# Designing a minibinder against a Comamonadaceae BLUF domain-containing protein

The site on this target, a BLUF domain-containing protein from Comamonadaceae, mixes two kinds of chemistry. A helix and neighboring strands offer mostly nonpolar side chains, while the loops carry aspartates and exposed backbone. Covering such a surface removes water from both, and polar groups pay for that loss unless they find new partners.

Target sequence: MQKPVRLYEVLYVSTLAPDAPLSVVASIAGASRSRNQARDLTGILIFDGMRFCQQLEGDQKELMALVERIREDSRHTSVAILHHGPIEARRFKNFSLAYAPIDDADPLDALERLDGEPAVAAFLELVESLDAHD

Starting binder, 79 residues: PSLEYLKKSFEEAYKELKKLLEEKKEEDKEKAEEYLKKVEEYKEKFDELVKKGKPTEREIRYLRRLYAAIAYLIYRVKN

Computed backbone of the complex, before any changes:
């Protein structure tokens, strides 16, 4: 029996509080890996020292629920959804964690200012330069 | 964070990571050496900016990114 899966993706940026200890990164990374595996979500979490940029892909129902939870929380956090929408195929096999390129003082700055297709394009360029790890 | 905080925090994280990577060599020498190259590159860049003196706001953000990169590698070695 085959069940068609409607694939969807979300791309968003969130910012750590200025005084958050860097130990919180381990908590966020671990929780994200666990939740994404349980829900068969693939994608990548990019950390740059102050911000997380995350792309997630998978079942449309799961990701639309995620978008709603992000929107509900955005009033109390620095979270920006740059893009969400259907996709024809997954971009990634797994969920990976990466650190943004060290040669730029603010590697997510340009990306954070984009939305829609331009944001996705900038994100994919950034991913090509990363040393991602699952 | 102040420059003094970053200098102290970076040095502590650098020492911790170097110790972890020496232990990692017994498990996975190739990965440990890869991370060691990154760590020494980050330390060189950090030290150069600090030696220059009077870092700008953008340079302070870069120093923070170098410190966070060490913290990220510590996480990766432990997980």
């Amino acid at each position: 029996m085959q069940k068609p899966v409607r694939l969807y993706e979300v791309l968003y940026v969130s910012t750590l509080a200025p005084d958050a200890p860097l130990s919180v990164v381990a908590s966020i990374a671990g929780a994200s890996r666990s939740r994404n595996q349980a829900r068969d979500l693939t994608g990548i979490l990019i950390f740059d020292g102050m911000r997380f940029c995350q792309q997630l892909e998978g079942d449309q129902k799961e990701l639309m629920a995620l978008v709603e939870r992000i929107r509900e929380d955005s009033r109390h956090t620095s979270v920006a959804i740059l893009h969400h929408g259907p996709i024809e195929a997954r971009r990634f096999k797994n969920f990976s964690l990466a650190y943004a390129p060290i040669d730029d003082a603010d590697p997510l700055d340009a990306l954070e200012r984009l939305d829609g297709e331009p944001a996705v394009a900038a994100f994919l360029e950034l991913v090509e330069s990363l040393d991602a790890h699952d | 964070p102040s420059l003094e905080y970053l200098k102290k925090s970076f040095e502590e994280a650098y020492k911790e990571l170097k110790k972890l990577l020496e232990e990692k060599k017994e498990e996975d020498k190739e990965k440990a050496e890869e991370y060691l190259k990154k760590v020494e590159e980050y330390k060189e860049k950090f030290d150069e900016l600090v030696k220059k003196g009077k870092p700008t706001e953008r340079e302070i953000r870069y120093l923070r990114r170098l410190y966070a990169a060490i913290a990220y590698l510590i996480y990766r070695v432990k997980n």

Every structure and outcome here reflects a computed picture of the interface, and none comes from an experiment.

At the start, the binder's third helix supplies most of the contacts, with some from its second. Each round mutates the running best, which is initially the starting design.

## 1. L66W and A69F

The binder bearing L66W and A69F is predicted to underperform the running best by a wide margin. Both third-helix positions keep their target partners, I102 for position 66 and Y99 for position 69. However, binder Y62 and R65 lose hydrogen bonds to the target backbone at I102 and A100, respectively, though R65 gains a salt bridge to target D48. The added bulk may disturb its neighbors, but neither mutation is isolated.

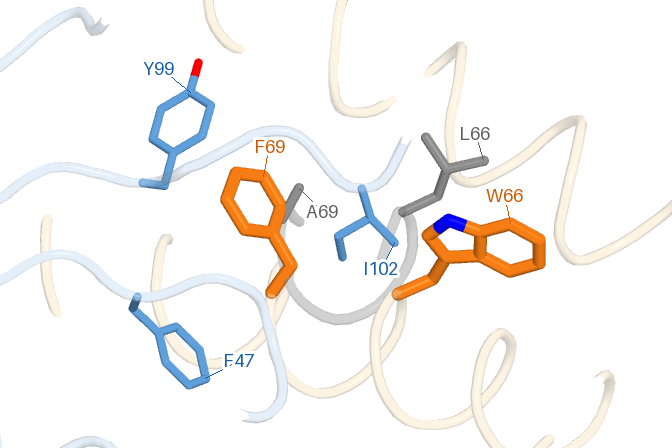
A69F and L66W are shown with target F47, Y99 and I102, with old side chains gray, new ones orange and target residues blue. These views use one predicted model apiece and draw its polar contacts as dashes; the description keeps to bonds found in a majority of the models.

## 2. R65Y

Note on R65Y: predicted binding goes down sharply. From the third helix, arginine hydrogen-bonds to the target backbone at D48, A100, P101 and D104. Tyrosine instead lies against target F47, A98 and Y99 and bonds to H133, in a different pose. A single hydroxyl probably cannot replace the spread of donors that arginine offers these loops.

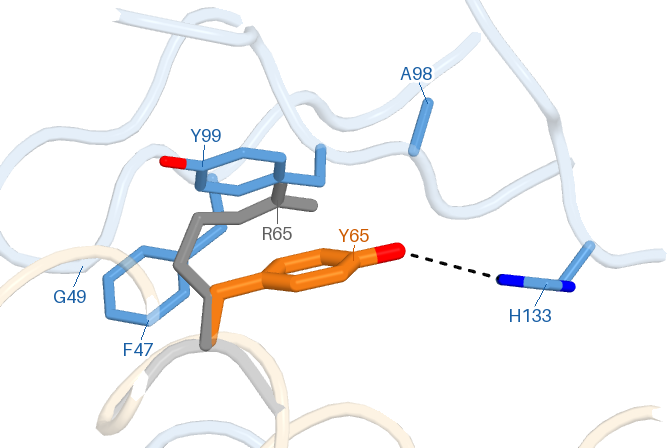
R65Y is shown near target F47, A98, Y99 and H133, with the old binder laid onto the new pose.

## 3. A69E and Y72W

The predicted binding outcome for A69E with Y72W, compared with the running best, is a large loss. Both original residues touch target Y99, and binder Y72 also hydrogen-bonds to the backbone of target L97. The variant cannot be placed reliably, so its contacts are unknown. Burying a carboxylate or enlarging the ring could each be costly.

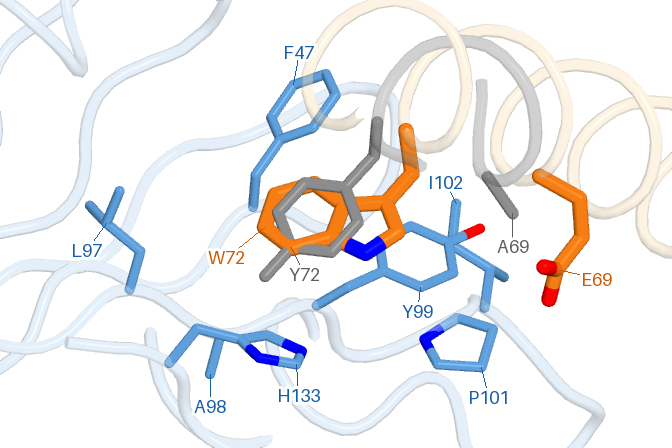
Y72W and A69E are shown with target F47, L97, Y99 and I102.

## 4. Y42A and Y72Q

Binding is modelled for Y42A with Y72Q, which hurts it badly. The pair removes a second-helix ring that touches target I102 and a third-helix ring that covers target A98 and Y99. Again no dependable pose emerges. Lost aromatic surface is a plausible cause, though each mutation's share is unknown.

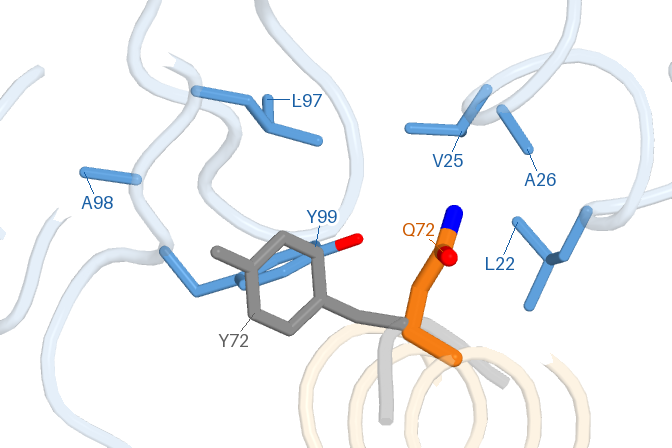
Y72Q is shown with target V25, L97, A98 and Y99.

## 5. R65F

For the R65F variant, the predicted affinity declines steeply. Phenylalanine touches target Y99 but makes none of arginine's hydrogen bonds. The pose shifts, and binder Y42 and Y62 lose interactions with target I102. As with tyrosine, a ring seems a poor substitute for a polar anchor.

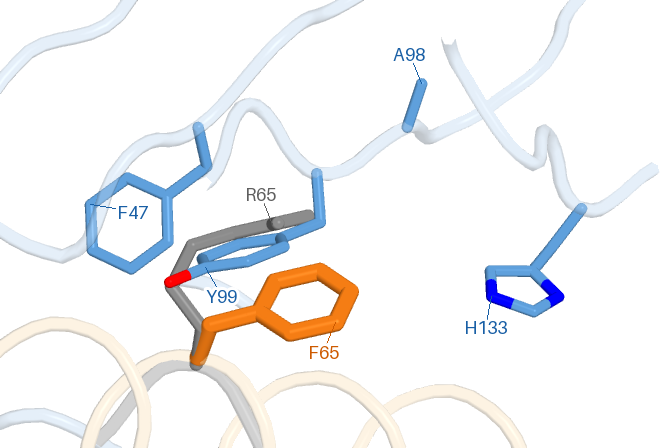
R65F is shown near target F47, Y99 and H133, with the old binder laid onto the new pose.

## 6. D28N and A69V

For the binder carrying D28N and A69V, predicted association with the target is favored over the running best. Loop position 28 has no lasting target contact before or after. Valine at 69 keeps target Y99 and also reaches I102, suggesting that a small branched side chain fills spare room. The pose shifts, so that binder K31 forms a salt bridge with target D131 and binder Y35 meets target Y99 and D131. Neither mutation is tested alone, and both are carried forward.

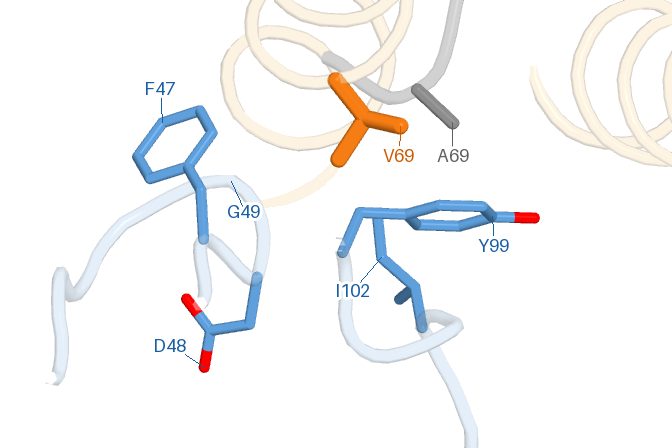
A69V is shown with target F47, D48, Y99 and I102.

## 7. Y42V and N79L

The binder bearing Y42V and N79L is expected to fall far short of the running best. Valine still touches target I102 but loses the tyrosine's hydrogen bond to that backbone and its contact with target Y99. At the binder's C terminus, leucine rests against target R33 without the former backbone hydrogen bond. Binder K31 and Y35 also lose their bonds to target D131, so the cost may be spread across the interface.

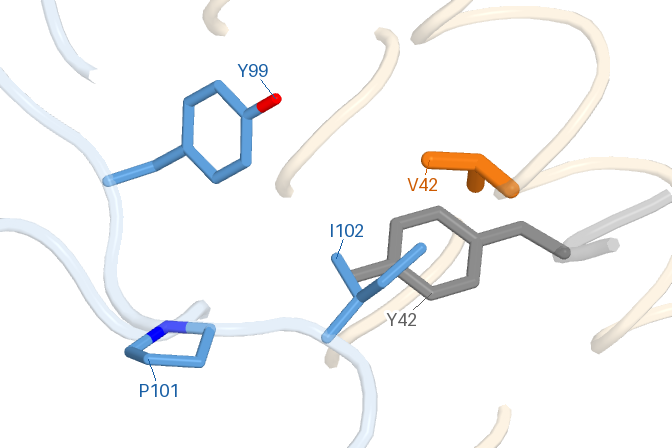
Y42V is shown with target Y99, P101 and I102.

## 8. Y72R

Note on Y72R: computed binding drops heavily. In the running best, Y72 sits among target V25, L45, F47, A98 and Y99 and hydrogen-bonds to the A98 backbone. With arginine, the binder's placement becomes uncertain. This single mutation suggests that the largely nonpolar pocket suits a ring much better than a flexible, charged chain.

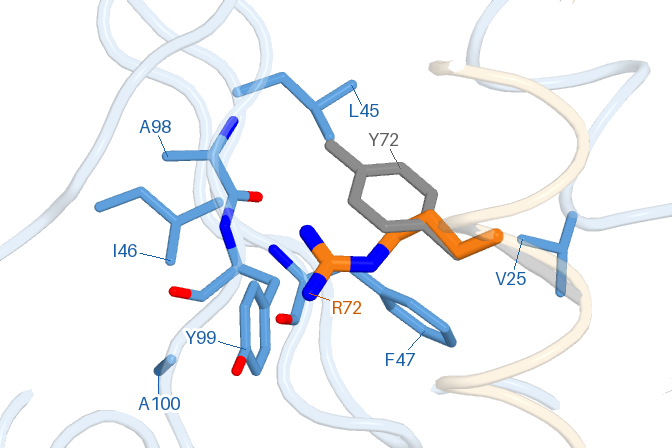
Y72R is shown near target V25, L45, F47 and Y99, with the variant laid onto the earlier design's pose.

## 9. V69H and R76Y

Against the running best, the predicted binding outcome for V69H with R76Y is a loss. Histidine adds a hydrogen bond to target Y99 and a contact with P101. Farther along the third helix, tyrosine spreads over target L97, A98, Y99 and H133 but gives up arginine's salt bridge to D131. The richer contacts do not explain the result, although burying a polar imidazole may contribute.

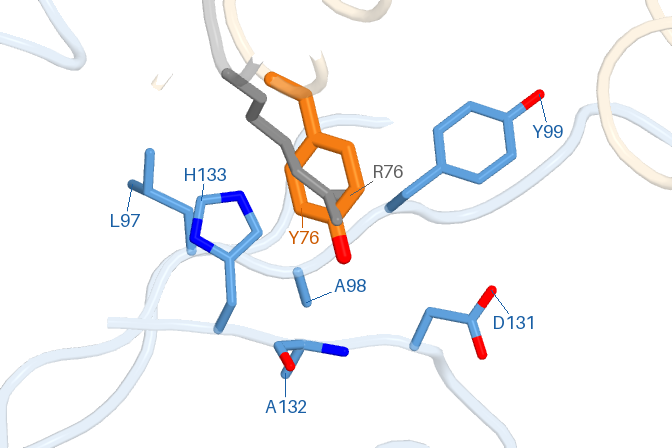
R76Y is shown with target L97, Y99, D131 and H133.

## 10. L36K and R76I

Binding is modelled for L36K with R76I, which helps it. Position 36, on the second helix, makes no persistent target contact in either form. Isoleucine at 76 keeps only target L97, giving up D131 and H133, while binder Y72 gains a hydrogen bond to the backbone of target L45. A compact nonpolar residue may let the helix settle better, but an indirect effect of L36K cannot be excluded. Both mutations join the running best.

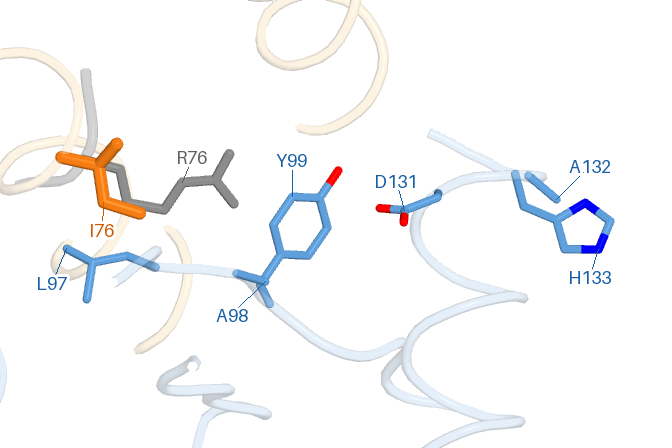
R76I is shown with target L97, Y99, D131 and H133.

## 11. R65K and N79K

For the variant with R65K and N79K, the expected affinity declines sharply. Binder R65 by now forms salt bridges with target D48 and D106 and bonds to the D48 backbone. Lysine occupies the same area without those bonds, hinting that positive charge alone is insufficient. Position 79 also loses its backbone hydrogen bond and only grazes target R33, so it may share the blame.

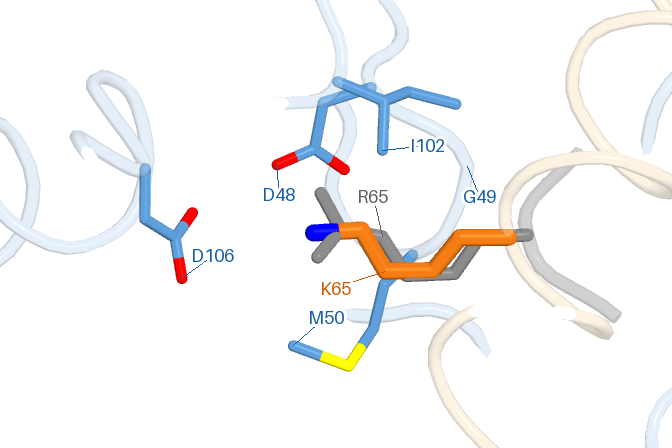
R65K is shown with target D48, M50, I102 and D106.

## 12. Y62F

For the binder carrying Y62F, predicted association is on par with the running best. Either ring at this third-helix position leans on target I102, so the hydroxyl appears dispensable in this pose. The running best keeps tyrosine.

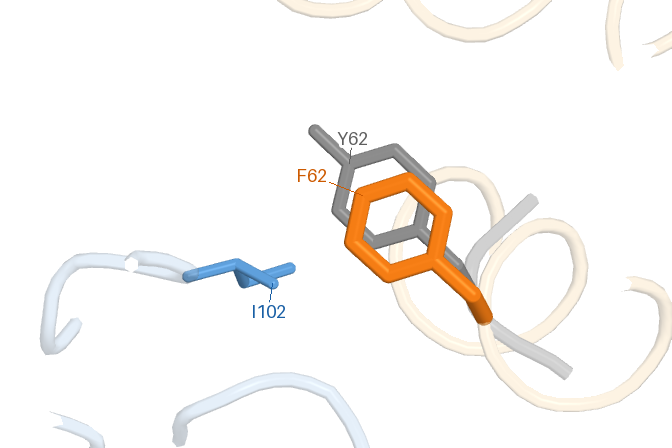
Y62F is shown with target I102.

## 13. V69S and Y72W

The binder bearing V69S and Y72W is predicted to underperform the running best. Serine only skims target D48, Y99 and I102, where valine fits closely. Tryptophan stays in the pocket by target V25 and F47 and keeps the bond to the A98 backbone, but loses the one to L45. Looser packing or the missing bond could each account for the decline.

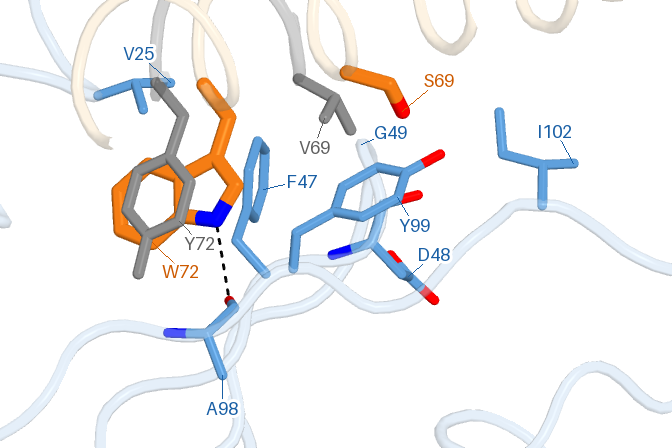
Y72W and V69S are shown with target V25, F47, Y99 and I102.

## 14. R65H and Y75F

Note on R65H with Y75F: modelled binding goes far down. The shorter, mostly neutral histidine loses the salt bridges to target D48 and D106. Phenylalanine at 75, late in the third helix, retains the tyrosine's contacts with target A26, A29, G30 and L97. That makes R65H the likelier cause, though the pair does not prove it.

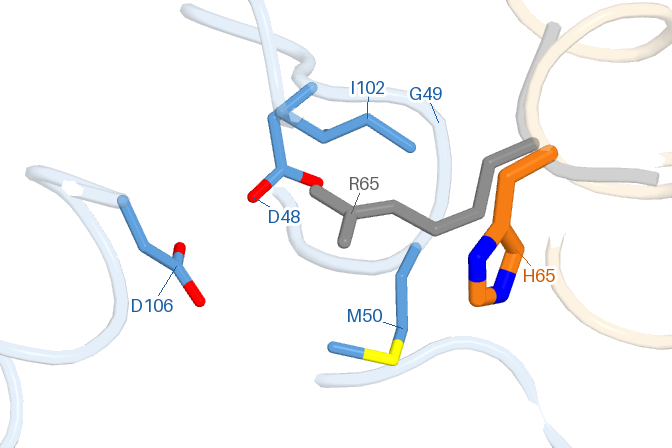
R65H is shown with target D48, M50, I102 and D106.

## 15. Y42F and Y75E

The computed binding outcome for Y42F with Y75E, relative to the running best, is a loss. The ring at 42 moves from target I102 to Y99. Glutamate at 75 stays against target A26, A29 and G30 but loses L97, and binder N79 loses its bond to target R33. A carboxylate is probably ill suited to this nonpolar patch, although Y42F may contribute.

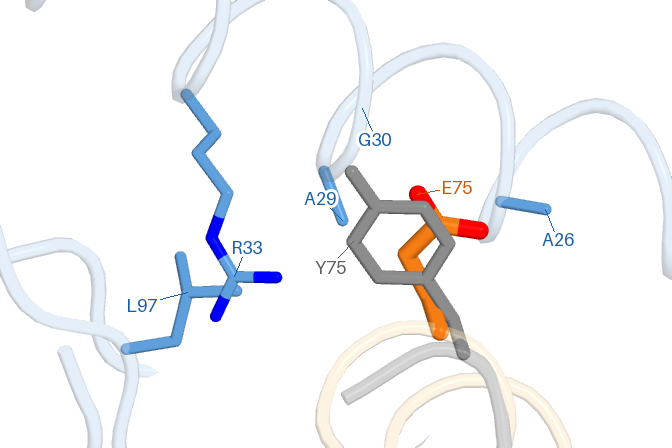
Y75E is shown with target A26, A29, G30, R33 and L97.

## 16. R64I and L66F

Binding is computed for R64I with L66F, which neither helps nor hurts it. Isoleucine at 64 drops arginine's hydrogen bond to the backbone of target A20, while phenylalanine at 66 firms up a marginal contact with target I102. The effects may cancel, or both may be small. Neither mutation is kept.

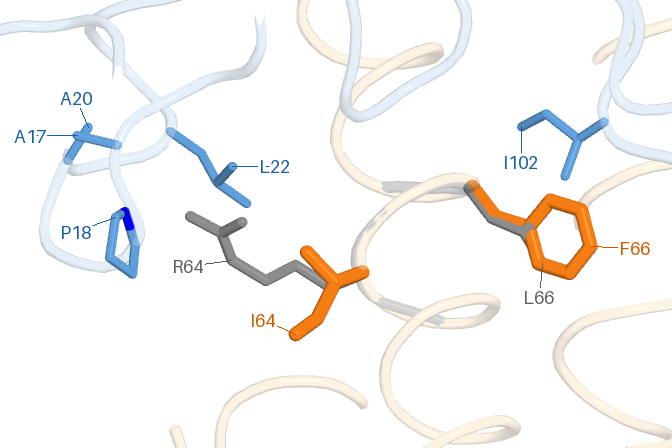
R64I and L66F are shown with target P18, A20, L22 and I102.

## 17. V77F

For the V77F variant, the predicted affinity improves. Valine, near the end of the third helix, has no stable target contact, whereas phenylalanine reaches target H133. Binder Y35 also regains its hydrogen bond to target D131. The larger ring plausibly adds buried surface and steadies the target's C-terminal segment. This mutation is tested alone and enters the running best.

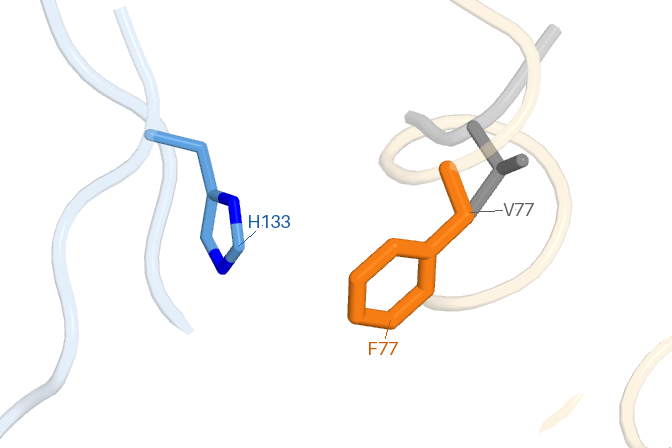
V77F is shown with target H133.

## 18. Y67K and L73F

For the binder carrying Y67K and L73F, modelled association is disfavored relative to the running best. Both third-helix positions keep their target partners, L22 for 67 and Y99 for 73, so the direct contacts explain little. Binder Y35 loses its hydrogen bonds to target D131 and H133, which may reflect crowding by the larger residue at 73.

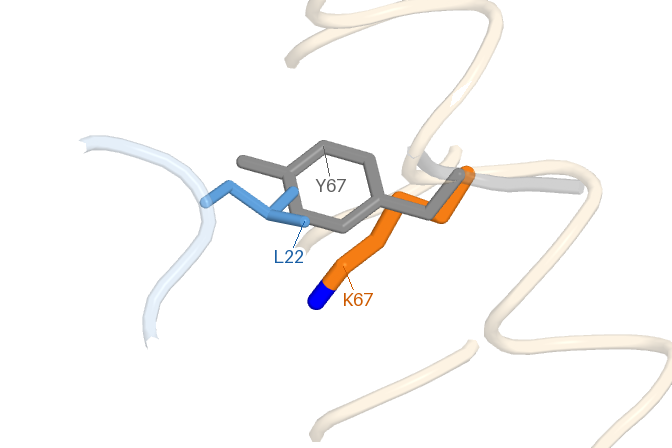
Y67K is shown with target L22.

## 19. K31N and L73Y

The binder bearing K31N and L73Y is predicted to trail the running best by a large margin. Asparagine on the second helix loses lysine's salt bridge to target D131. Tyrosine at 73 adds a hydrogen bond to target Y99, yet binder Y35 again lets go of target D131. Both aromatic replacements at 73 coincide with that loss, but neither is isolated.

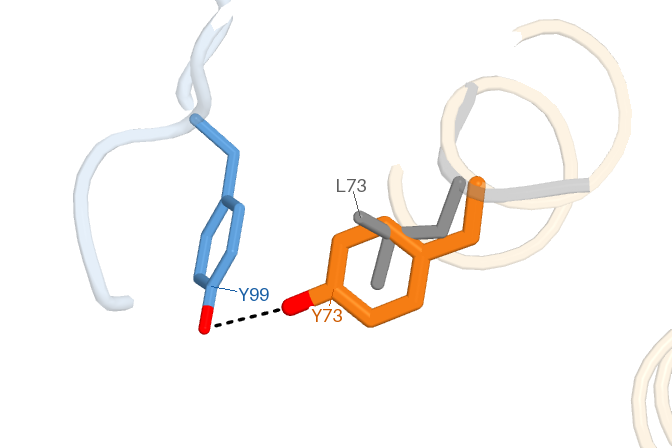
L73Y is shown with target Y99.

## The overall best design

The best design comes from round 17 and carries D28N, L36K, A69V, R76I and V77F. It is predicted to bind far better than the start, with a confidently modelled interface.

Final sequence: PSLEYLKKSFEEAYKELKKLLEEKKEENKEKAEEYKKKVEEYKEKFDELVKKGKPTEREIRYLRRLYAVIAYLIYIFKN

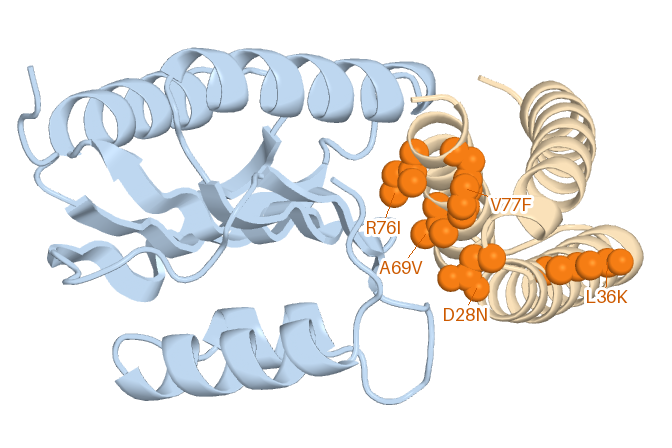
The final complex is shown with the target pale blue, the binder pale orange and side chains that differ from the start as orange spheres.

## What this target wants from a binder

The predictions favor a helix with two anchors. Arginine at binder position 65 joins target D48 and D106 and bonds to loop backbone. Tyrosine at 72 fills the pocket around target V25, F47 and Y99 while bonding to the L45 and A98 backbone. Every variant that replaces either anchor fares worse, including those with no other change.

Around these anchors, the predictions favor nonpolar side chains sized to their space: valine at 69 against target Y99 and I102, isoleucine at 76 on target L97, a ring at 75 over target A26 and A29, and phenylalanine at 77 on target H133. Only the last is supported by a single mutation. On the second helix, the favored design retains K31 and Y35 facing target D131, and Y42 beside target I102.

The predictions disfavor losing either anchor and, on the weaker evidence of paired mutations, polar or bulky residues at 69, small residues at 42, aromatic residues at 73 and an acid at 75. Binder positions 62, 64 and 66 appear to allow some variation.